The target is a DUF7683 domain-containing protein from Streptomyces.

Target sequence: MSCLITSYRIDSDFPDGETDVSDLDVRVLADLIGVPTDRLVDVYRLEERHTAVLGPLTGIEFDLGTREYFLEAVAD

Starting nanobody, numbered sequentially along the chain: QVQLQESGGGLVQAGGSLRLSCAASGSISSINALGWYRQAPGKLRELVAAINTKGNTYYADSVKGRFTISRDNAKNTVYLQMNSLKAEDTAVYYCNAGQQVTYSLKQYWGQGTQVTVSS

Structure prediction before any mutation:
């Protein structure tokens, strides 16, 4: 399982940051998204309810006022 | 390399309190997040609480209002104050650290400390 958190400035088609979070407990990510672990294989837009968990858990500074964030999960 | 050592577990009566400690040592620069997970027999490990370097905290719904995570940056130590303990809190508690290495967040785990809550 490979997981990235990518960020985009609002109005940009190009990412301005990424963090490889593949080493996080996959169950935590799956529960956060609301899917079984074997179905965590897509691109998910992160909302405030997600970043409220991921900020403390990862140390990533989320700013939803200026950026959009995505969890990009790929099956091995 | 980051080493994590938990302490403070034990046997406690329901309604009681415990304080867990986790000391980080080794190559501890860039630790962005510290947290506590727990695993009860026959259950999956679950995230209990987390804190980042900015002091933002997360708590699982099952522990909100009863548990408090805090961090002493000078000692590279994270604490979990557990109040109003219930039988359901019985588990091995594991310390976890997330260290930023280039573009990756690497995870480290302690060996765990047993918490047993008796009625």
């Amino acid at each position: 399982m490979s997981c990235l958190i990518t960020s985009y400035r609002i109005d940009s088609d190009f990412p301005d940051g990424e963090t490889d979070v593949s080493d996080l407990d996959v169950r935590v990510l799956a529960d956060l998204i609301g899917v079984p672990t074997d179905r965590l294989v897509d691109v998910y837009r992160l909302e405030e309810r997600h970043t409220a968990v991921l900020g403390p858990l990862t140390g990533i500074e989320f700013d939803l006022g200026t950026r959009e964030y995505f969890l990009e999960a790929v099956a091995d | 390399q980051v080493q994590l050592q938990e302490s403070g577990g034990g046997l406690v009566q329901a309604g009681g309190s415990l304080r867990l400690s986790c000391a980080a040592s080794g190559s501890i620069s860039s630790i962005n997040a510290l947290g506590w997970y727990r695993q009860a027999p026959g259950k999956l490990r679950e995230l209990v609480a987390a804190i980042n370097t900015k002091g933002n905290t997360y708590y699982a719904d099952s522990v909100k209002g009863r548990f408090t995570i805090s961090r002493d940056n000078a000692k590279n130590t994270v604490y979990l104050q557990m109040n109003s303990l219930k039988a359901e809190d019985t588990a091995v508690y594991y310390c976890n650290a997330g260290q930023q290495v280039t573009y990756s967040l690497k995870q480290y785990w302690g060996q765990g400390t047993q918490v047993t809550v008796s009625s």

The structures and the outcomes below all come from a structure prediction model, and no experiment has yet tested them.

## Design 1: Q100->T and Q107->R

Both mutations fell in CDR3 of the nanobody. Q100 made only slight contact with the target's T19. Q107 did more: its backbone hydrogen-bonded to the target's D23, and the residue lay against D23 and L24. The design was a much poorer predicted binder than the starting nanobody, which remained the incumbent. The model could not place the variant reliably, so there were no new contacts to read. Charge does not obviously explain the loss, since arginine might be expected to suit the acidic D23, and the pairing leaves the two mutations unseparated.

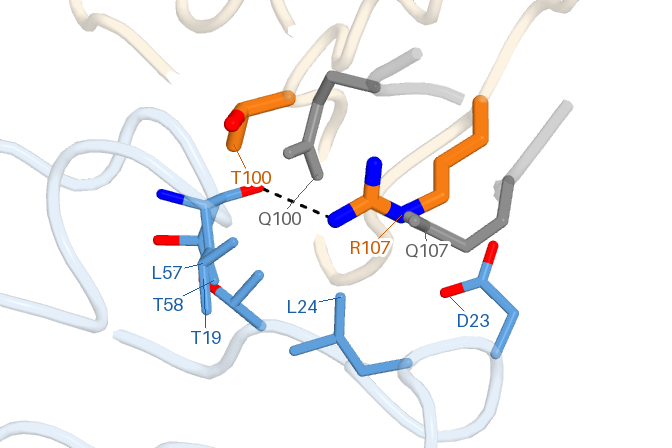
Q100->T and Q107->R near target residues T19, D23 and L24, with the old side chains in gray, the new ones in orange and the target's residues in blue. Dashes in these pictures mark polar contacts in a single prediction; the text goes by what most predictions agree on, which may be fewer bonds.

## Design 2: N56->I and S104->N

N56, in CDR2, lightly touched the target's P56, which happens to share its number. S104, in CDR3, sat just within reach of the target's D20. One mutation replaced a polar side chain with a greasy one, and the other enlarged a small polar one. Predicted binding was far weaker, and the incumbent stayed. No dependable arrangement of the two chains emerged. The old contacts were so slight that they do not explain a loss of this size.

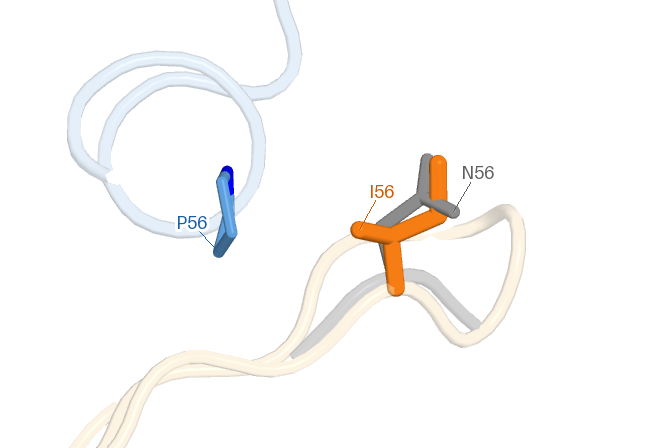
N56->I beside target residue P56.

## Design 3: Y58->I and S104->K

Y58 is a CDR2 residue whose side chain rested against V53 and P56 of the target. S104 again had only its marginal contact with D20. The mutations exchanged an aromatic ring for a branched aliphatic chain and put a positive charge near an acidic residue. The pair was predicted to impair binding severely, so the incumbent was kept. The model gave no trustworthy position for the variant. Losing the broad aromatic surface facing V53 and P56 may have contributed, though the lysine was never tested alone.

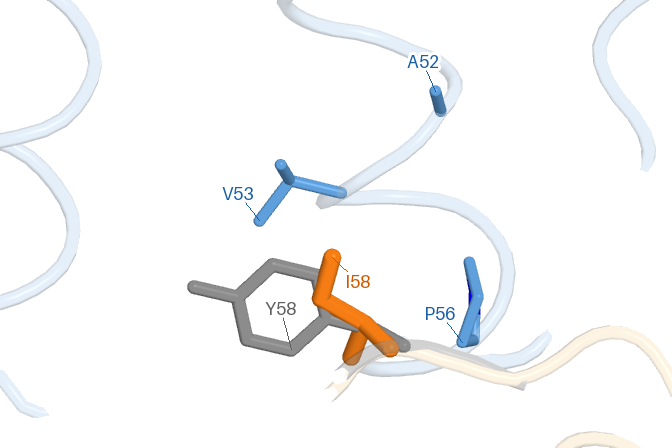
Y58->I near target residues A52, V53 and P56.

## Design 4: A33->M and S104->G

A33, in CDR1, is a small residue that lay against L57 and T58 of the target. Methionine is much longer. At S104, glycine removed the side chain that had slightly touched D20. This design was a far poorer predicted binder, and the incumbent did not change. Its placement on the target was too uncertain to yield contacts. Methionine may have been too large for the space that alanine occupied, but the glycine could equally have played a part.

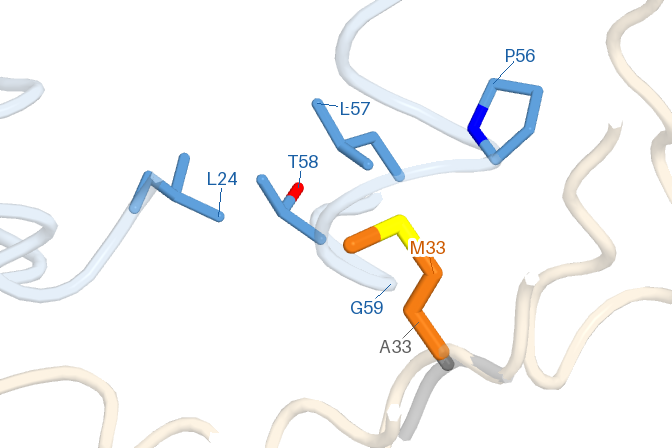
A33->M, laid onto the earlier design's pose, near target residues L57 and T58.

## Design 5: Y58->F and L105->F

Phenylalanine at position 58 kept the ring that met V53 and P56 and dropped the tyrosine's hydroxyl. L105, in CDR3, had two roles: its backbone paired by hydrogen bonds with the backbone of the target's D20, and its side chain touched T58. Predicted binding was weaker, though the drop was not among the severe ones, and the incumbent held. Here the model did give a clear picture. F58 still met V53 and P56, while F105 kept the backbone pairing and the contact with T58 and added one with L24. The listed contacts therefore do not account for the decline.

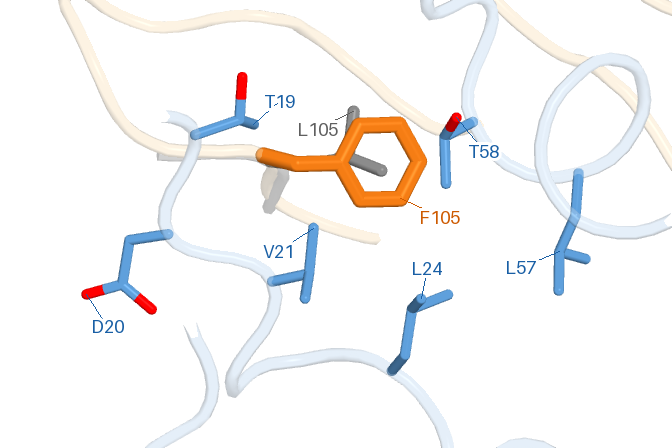
L105->F near target residues D20, L24 and T58.

## Design 6: T57->V and L105->Y

T57, in CDR2, brushed against the target's P56. Valine is similar in size but lacks the hydroxyl. At L105, with its D20 backbone pairing and its side chain on T58, tyrosine brought a larger ring that also carries a polar group. The design was predicted to bind far less well than the incumbent, which carried on unchanged. No firm interface could be read from the model. The bulkier, more polar side chain at 105 is a plausible cause, given how little T57 touched.

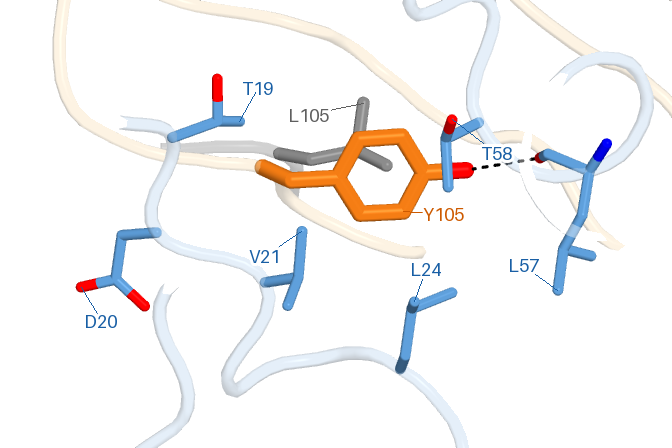
L105->Y near target residues D20, L24 and T58.

## Design 7: Y103->W and K106->H

Both positions lie in CDR3. Y103 paired with D20 of the target through its backbone, with no side-chain contact of note. K106 came only marginally near D23. Tryptophan enlarged the first side chain, and histidine replaced a lysine with a ring that is less strongly basic. The result was a much poorer predicted binder, and the incumbent remained in place. The variant had no well-defined seat on the target. The larger ring at 103 may have disturbed the backbone pairing beside it, although the histidine cannot be ruled out from this pair.

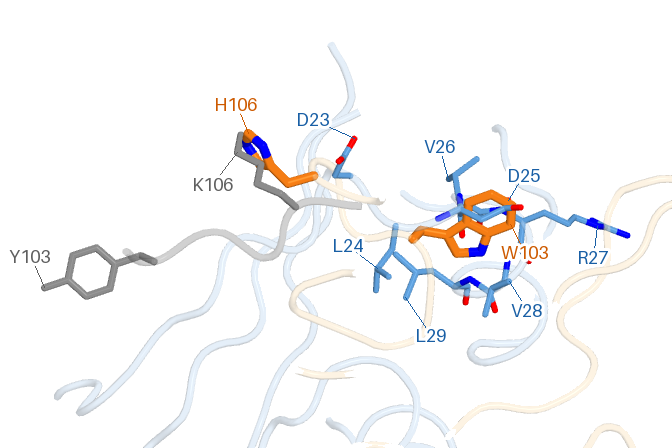
Y103->W and K106->H, laid onto the earlier design's pose, near target residues D23, L24 and D25.

## Design 8: N32->Y and N52->V

N32, in CDR1, lightly met T58 and G59 of the target. N52, in CDR2, used its side chain to hydrogen-bond to the backbone of G55 and also lay against P56. The mutations put a large aromatic residue at 32 and an aliphatic one at 52. Predicted binding fell sharply, leaving the incumbent as it was. The model did not settle on an interface. Valine's side chain cannot form the hydrogen bond that asparagine made to G55, which probably contributed.

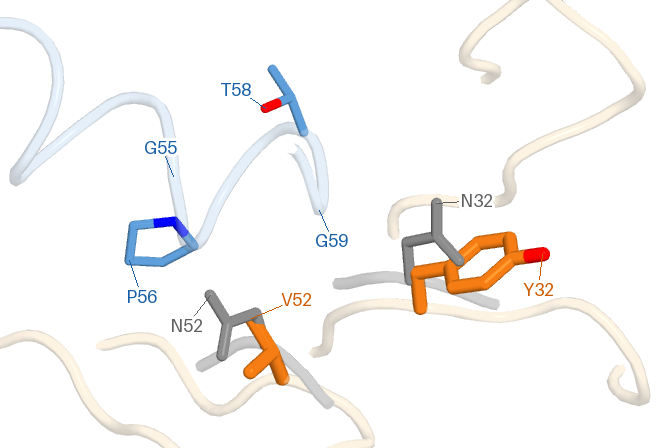
N32->Y and N52->V near target residues G55, P56, T58 and G59.

## Design 9: I51->R and L105->P

I51, in CDR2, had a slight contact with the target's P56, and arginine replaced its apolar side chain with a long charged one. Proline took the place of L105, the residue that paired with D20 through its backbone and touched T58 with its side chain. This was a far poorer predicted binder, so the incumbent stood. The chains could not be docked with any certainty. Proline's rigid ring often disrupts backbone pairing, and that may have happened here, with the arginine as a second possible cause.

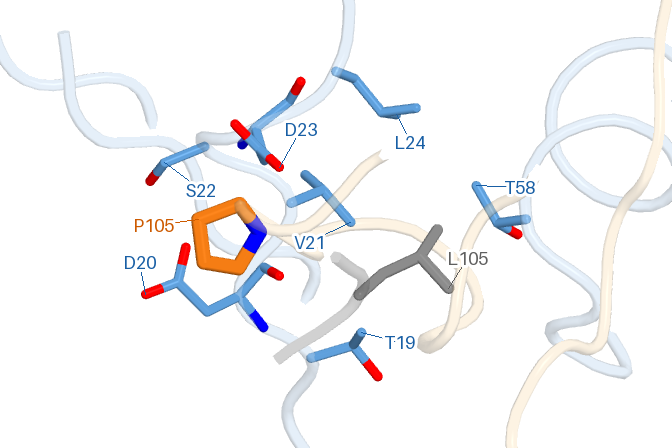
L105->P, laid onto the earlier design's pose, near target residues D20, L24 and T58.

## Design 10: K54->E and T57->N

K54, in CDR2, formed a salt bridge with the target's E61. Glutamate reversed the charge at that position. T57, with its faint contact to P56, became asparagine. The design was predicted to impair binding, by a plain rather than a drastic margin, and the incumbent was retained. E54 still lay against E61, now with like charges close together, while N57 touched P56 as lightly as before. N52 gained a contact with G55. Repulsion between the two glutamates is the likeliest reason for the decline.

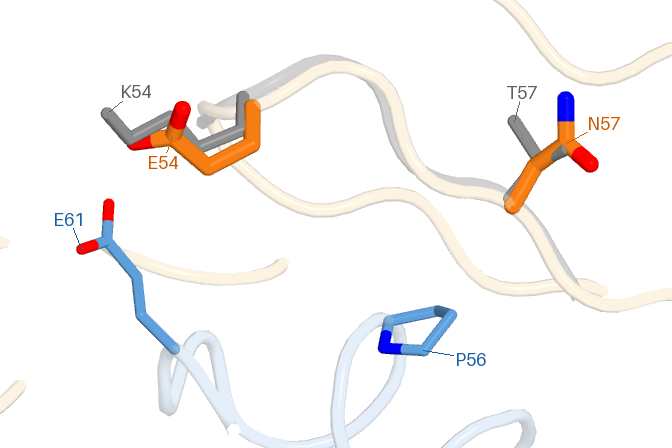
K54->E and T57->N near target residues P56 and E61.

## Design 11: I51->T and L105->Y

At I51, close to P56 of the target, threonine was a smaller and more polar substitute. At L105, tyrosine once more replaced the leucine that paired with D20 and touched T58. Predicted binding was much weaker than the incumbent's, and nothing was carried forward. As in the earlier design with Y105, the model offered no reliable interface. The shared result fits the idea that this ring suits the site poorly, but each time it came with a second mutation.

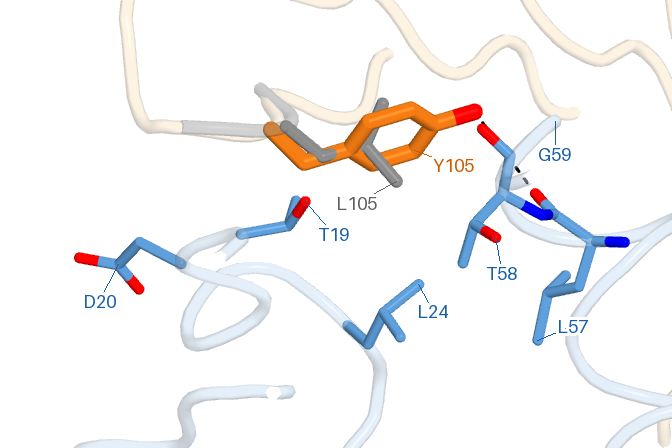
L105->Y near target residues D20, L24, L57 and T58.

## Design 12: Q100->I and Y103->G

Q100 made its slight contact with T19 of the target, and isoleucine offered an apolar side chain in its place. Y103 paired with D20 through its backbone, and glycine removed its side chain altogether. The design was a better predicted binder and became the new incumbent, so I100 and G103 were carried forward. I100 now lay firmly against T19, and G103 kept the backbone pairing with D20. Elsewhere, N52 gained contact with G55, and L105 reached V21 and L24 as well as T58. The added apolar contact probably helped, but the shares of the two mutations are unknown.

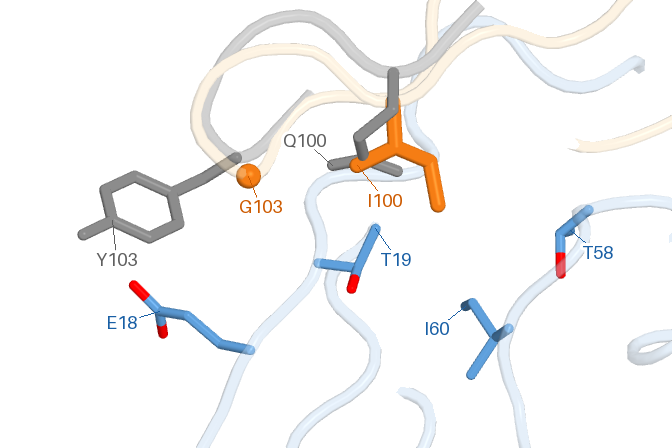
Q100->I and Y103->G near target residues E18, T19, T58 and I60.

## Design 13: G103->L and L105->E

G103 had only its backbone pairing with D20 of the target, and leucine gave it a sizeable side chain. L105 had the same kind of pairing and a side chain set among V21, L24 and T58, where glutamate placed a negative charge. The design was predicted to bind far worse, and the incumbent of the previous round was kept. Its pose was too doubtful to interpret. A charged group is a poor match for V21 and L24, which may explain part of the loss.

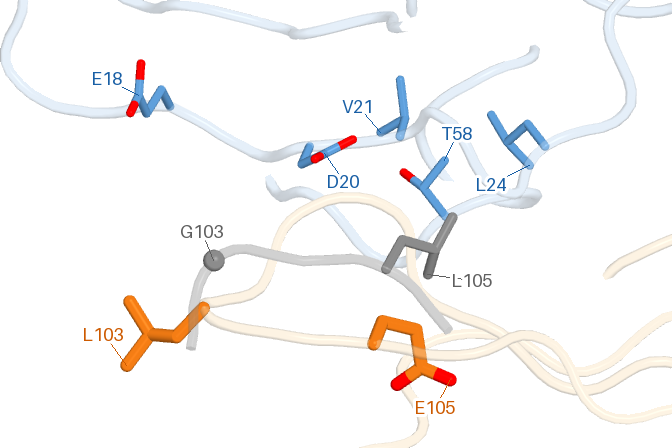
G103->L and L105->E, laid onto the earlier design's pose, near target residues D20, V21, L24 and T58.

## Design 14: S104->Y and L105->R

S104 was still only at the edge of contact with the target's D20, and tyrosine made it large and aromatic. Arginine replaced L105, whose side chain met V21, L24 and T58 and whose backbone paired with D20. This too was a much poorer predicted binder, and the incumbent was unchanged. No stable arrangement could be identified. Arginine is long and charged, so it probably fits badly where leucine made apolar contacts, although Y104 may also have interfered.

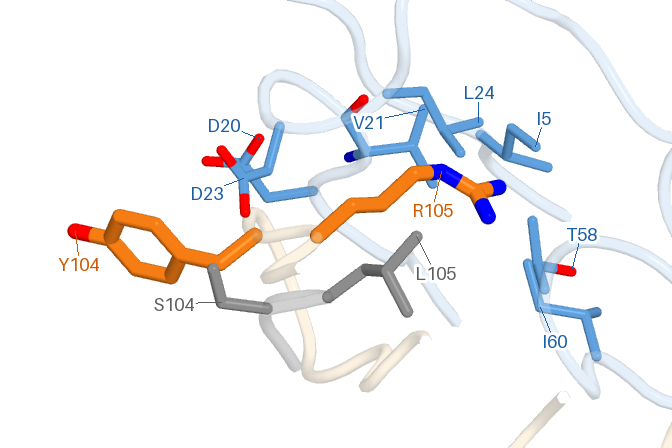
S104->Y and L105->R, laid onto the earlier design's pose, near target residues D20, V21, L24 and T58.

## Design 15: S104->R and K106->H

Here arginine replaced S104, beside the acidic D20 of the target, and histidine replaced K106, which had a slight contact with D23. The design was predicted to improve binding and became the incumbent, carrying R104 and H106 forward. R104 lay against D20 and formed a salt bridge with it, while H106 touched D23 no more than lysine had. The new pairing of opposite charges is the likely source of the gain, though H106 was not tested separately.

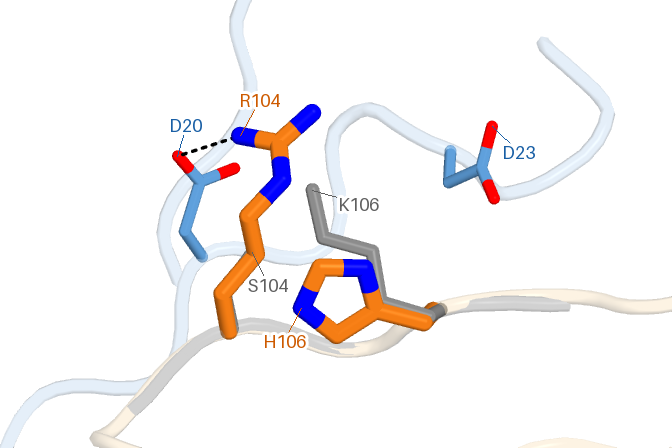
S104->R and K106->H near target residues D20 and D23.

## Design 16: G103->N and L105->A

Asparagine gave G103, which paired with D20 of the target through its backbone, a polar side chain. Alanine cut L105 down to a stub, where leucine had met V21, L24 and T58. Predicted binding was far weaker, and the incumbent was retained. The model could not fix the variant's position. Alanine is probably too short to replace leucine's apolar contacts, but N103 clouds the reading.

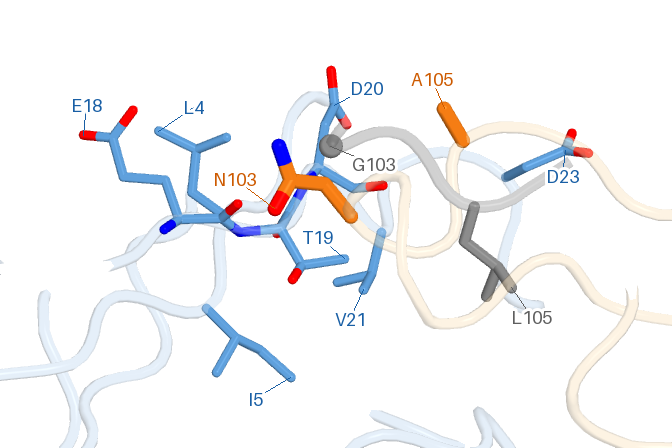
G103->N and L105->A, laid onto the earlier design's pose, near target residues D20 and V21.

## Design 17: N56->D and Q99->V

N56, in CDR2, lightly touched P56 of the target, and aspartate is close to it in size but negatively charged. Q99, in CDR3, had no lasting contact with the target, and valine made it apolar. The design was a better predicted binder and replaced the incumbent. Yet D56 touched P56 as lightly as before, and V99 likewise had no consistent contact. The contacts do not explain this improvement.

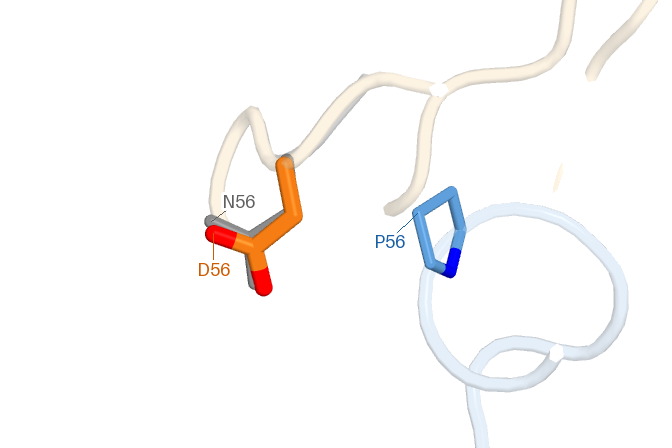
N56->D beside target residue P56.

## The final design

This last design was the best overall, and a far better predicted binder than the starting nanobody. It carries N56->D, Q99->V, Q100->I, Y103->G, S104->R and K106->H. Whether it really binds is unknown.

Final sequence: QVQLQESGGGLVQAGGSLRLSCAASGSISSINALGWYRQAPGKLRELVAAINTKGDTYYADSVKGRFTISRDNAKNTVYLQMNSLKAEDTAVYYCNAGVIVTGRLHQYWGQGTQVTVSS

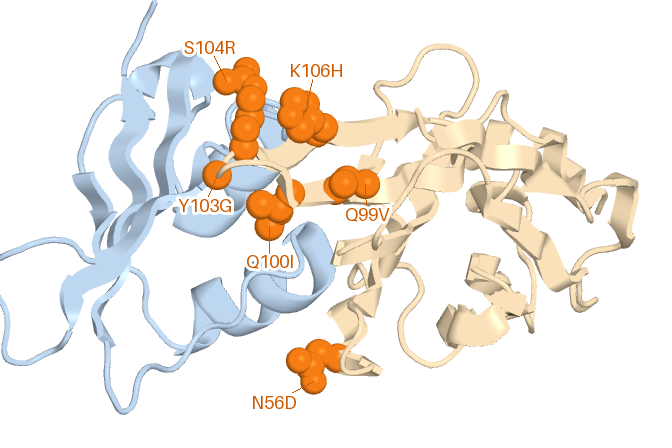
The whole final complex, with the target in pale blue, the binder in pale orange and the side chains that differ from the start as orange spheres.

## What this target wants from a binder

The predictions favor a CDR3 that pairs with the target's D20 through the backbones of residues 103 and 105. At 105 they favor leucine, whose side chain meets V21, L24 and T58. Phenylalanine, tyrosine, proline, glutamate, arginine and alanine all did worse there, though always alongside another mutation. At 103, glycine was part of an improvement, while tryptophan, leucine and asparagine appeared only in losing pairs.

Beside D20, arginine at 104 is favored for its salt bridge. Lysine failed at 104 only in company with Y58->I, so its own merit is unsettled. Isoleucine at 100 gives T19 an apolar neighbor, and Q107 should probably stay for its contacts with D23 and L24.

In CDR2, the predictions favor asparagine at 52, hydrogen-bonded to the backbone of G55, and tyrosine at 58, against V53 and P56. Position 54 should not be acidic, because it faces E61. Lysine still touches E61 in the final design, although the salt bridge is no longer seen. A small residue at 33 and the framework's L47, which meets V28 and L57, complete the apolar contact.

What to avoid, then, is charge or a poor fit at 105, bulk at 103 and a negative charge facing E61. The benefits of D56, V99 and H106 remain unexplained by contacts and are better treated as open questions than as rules.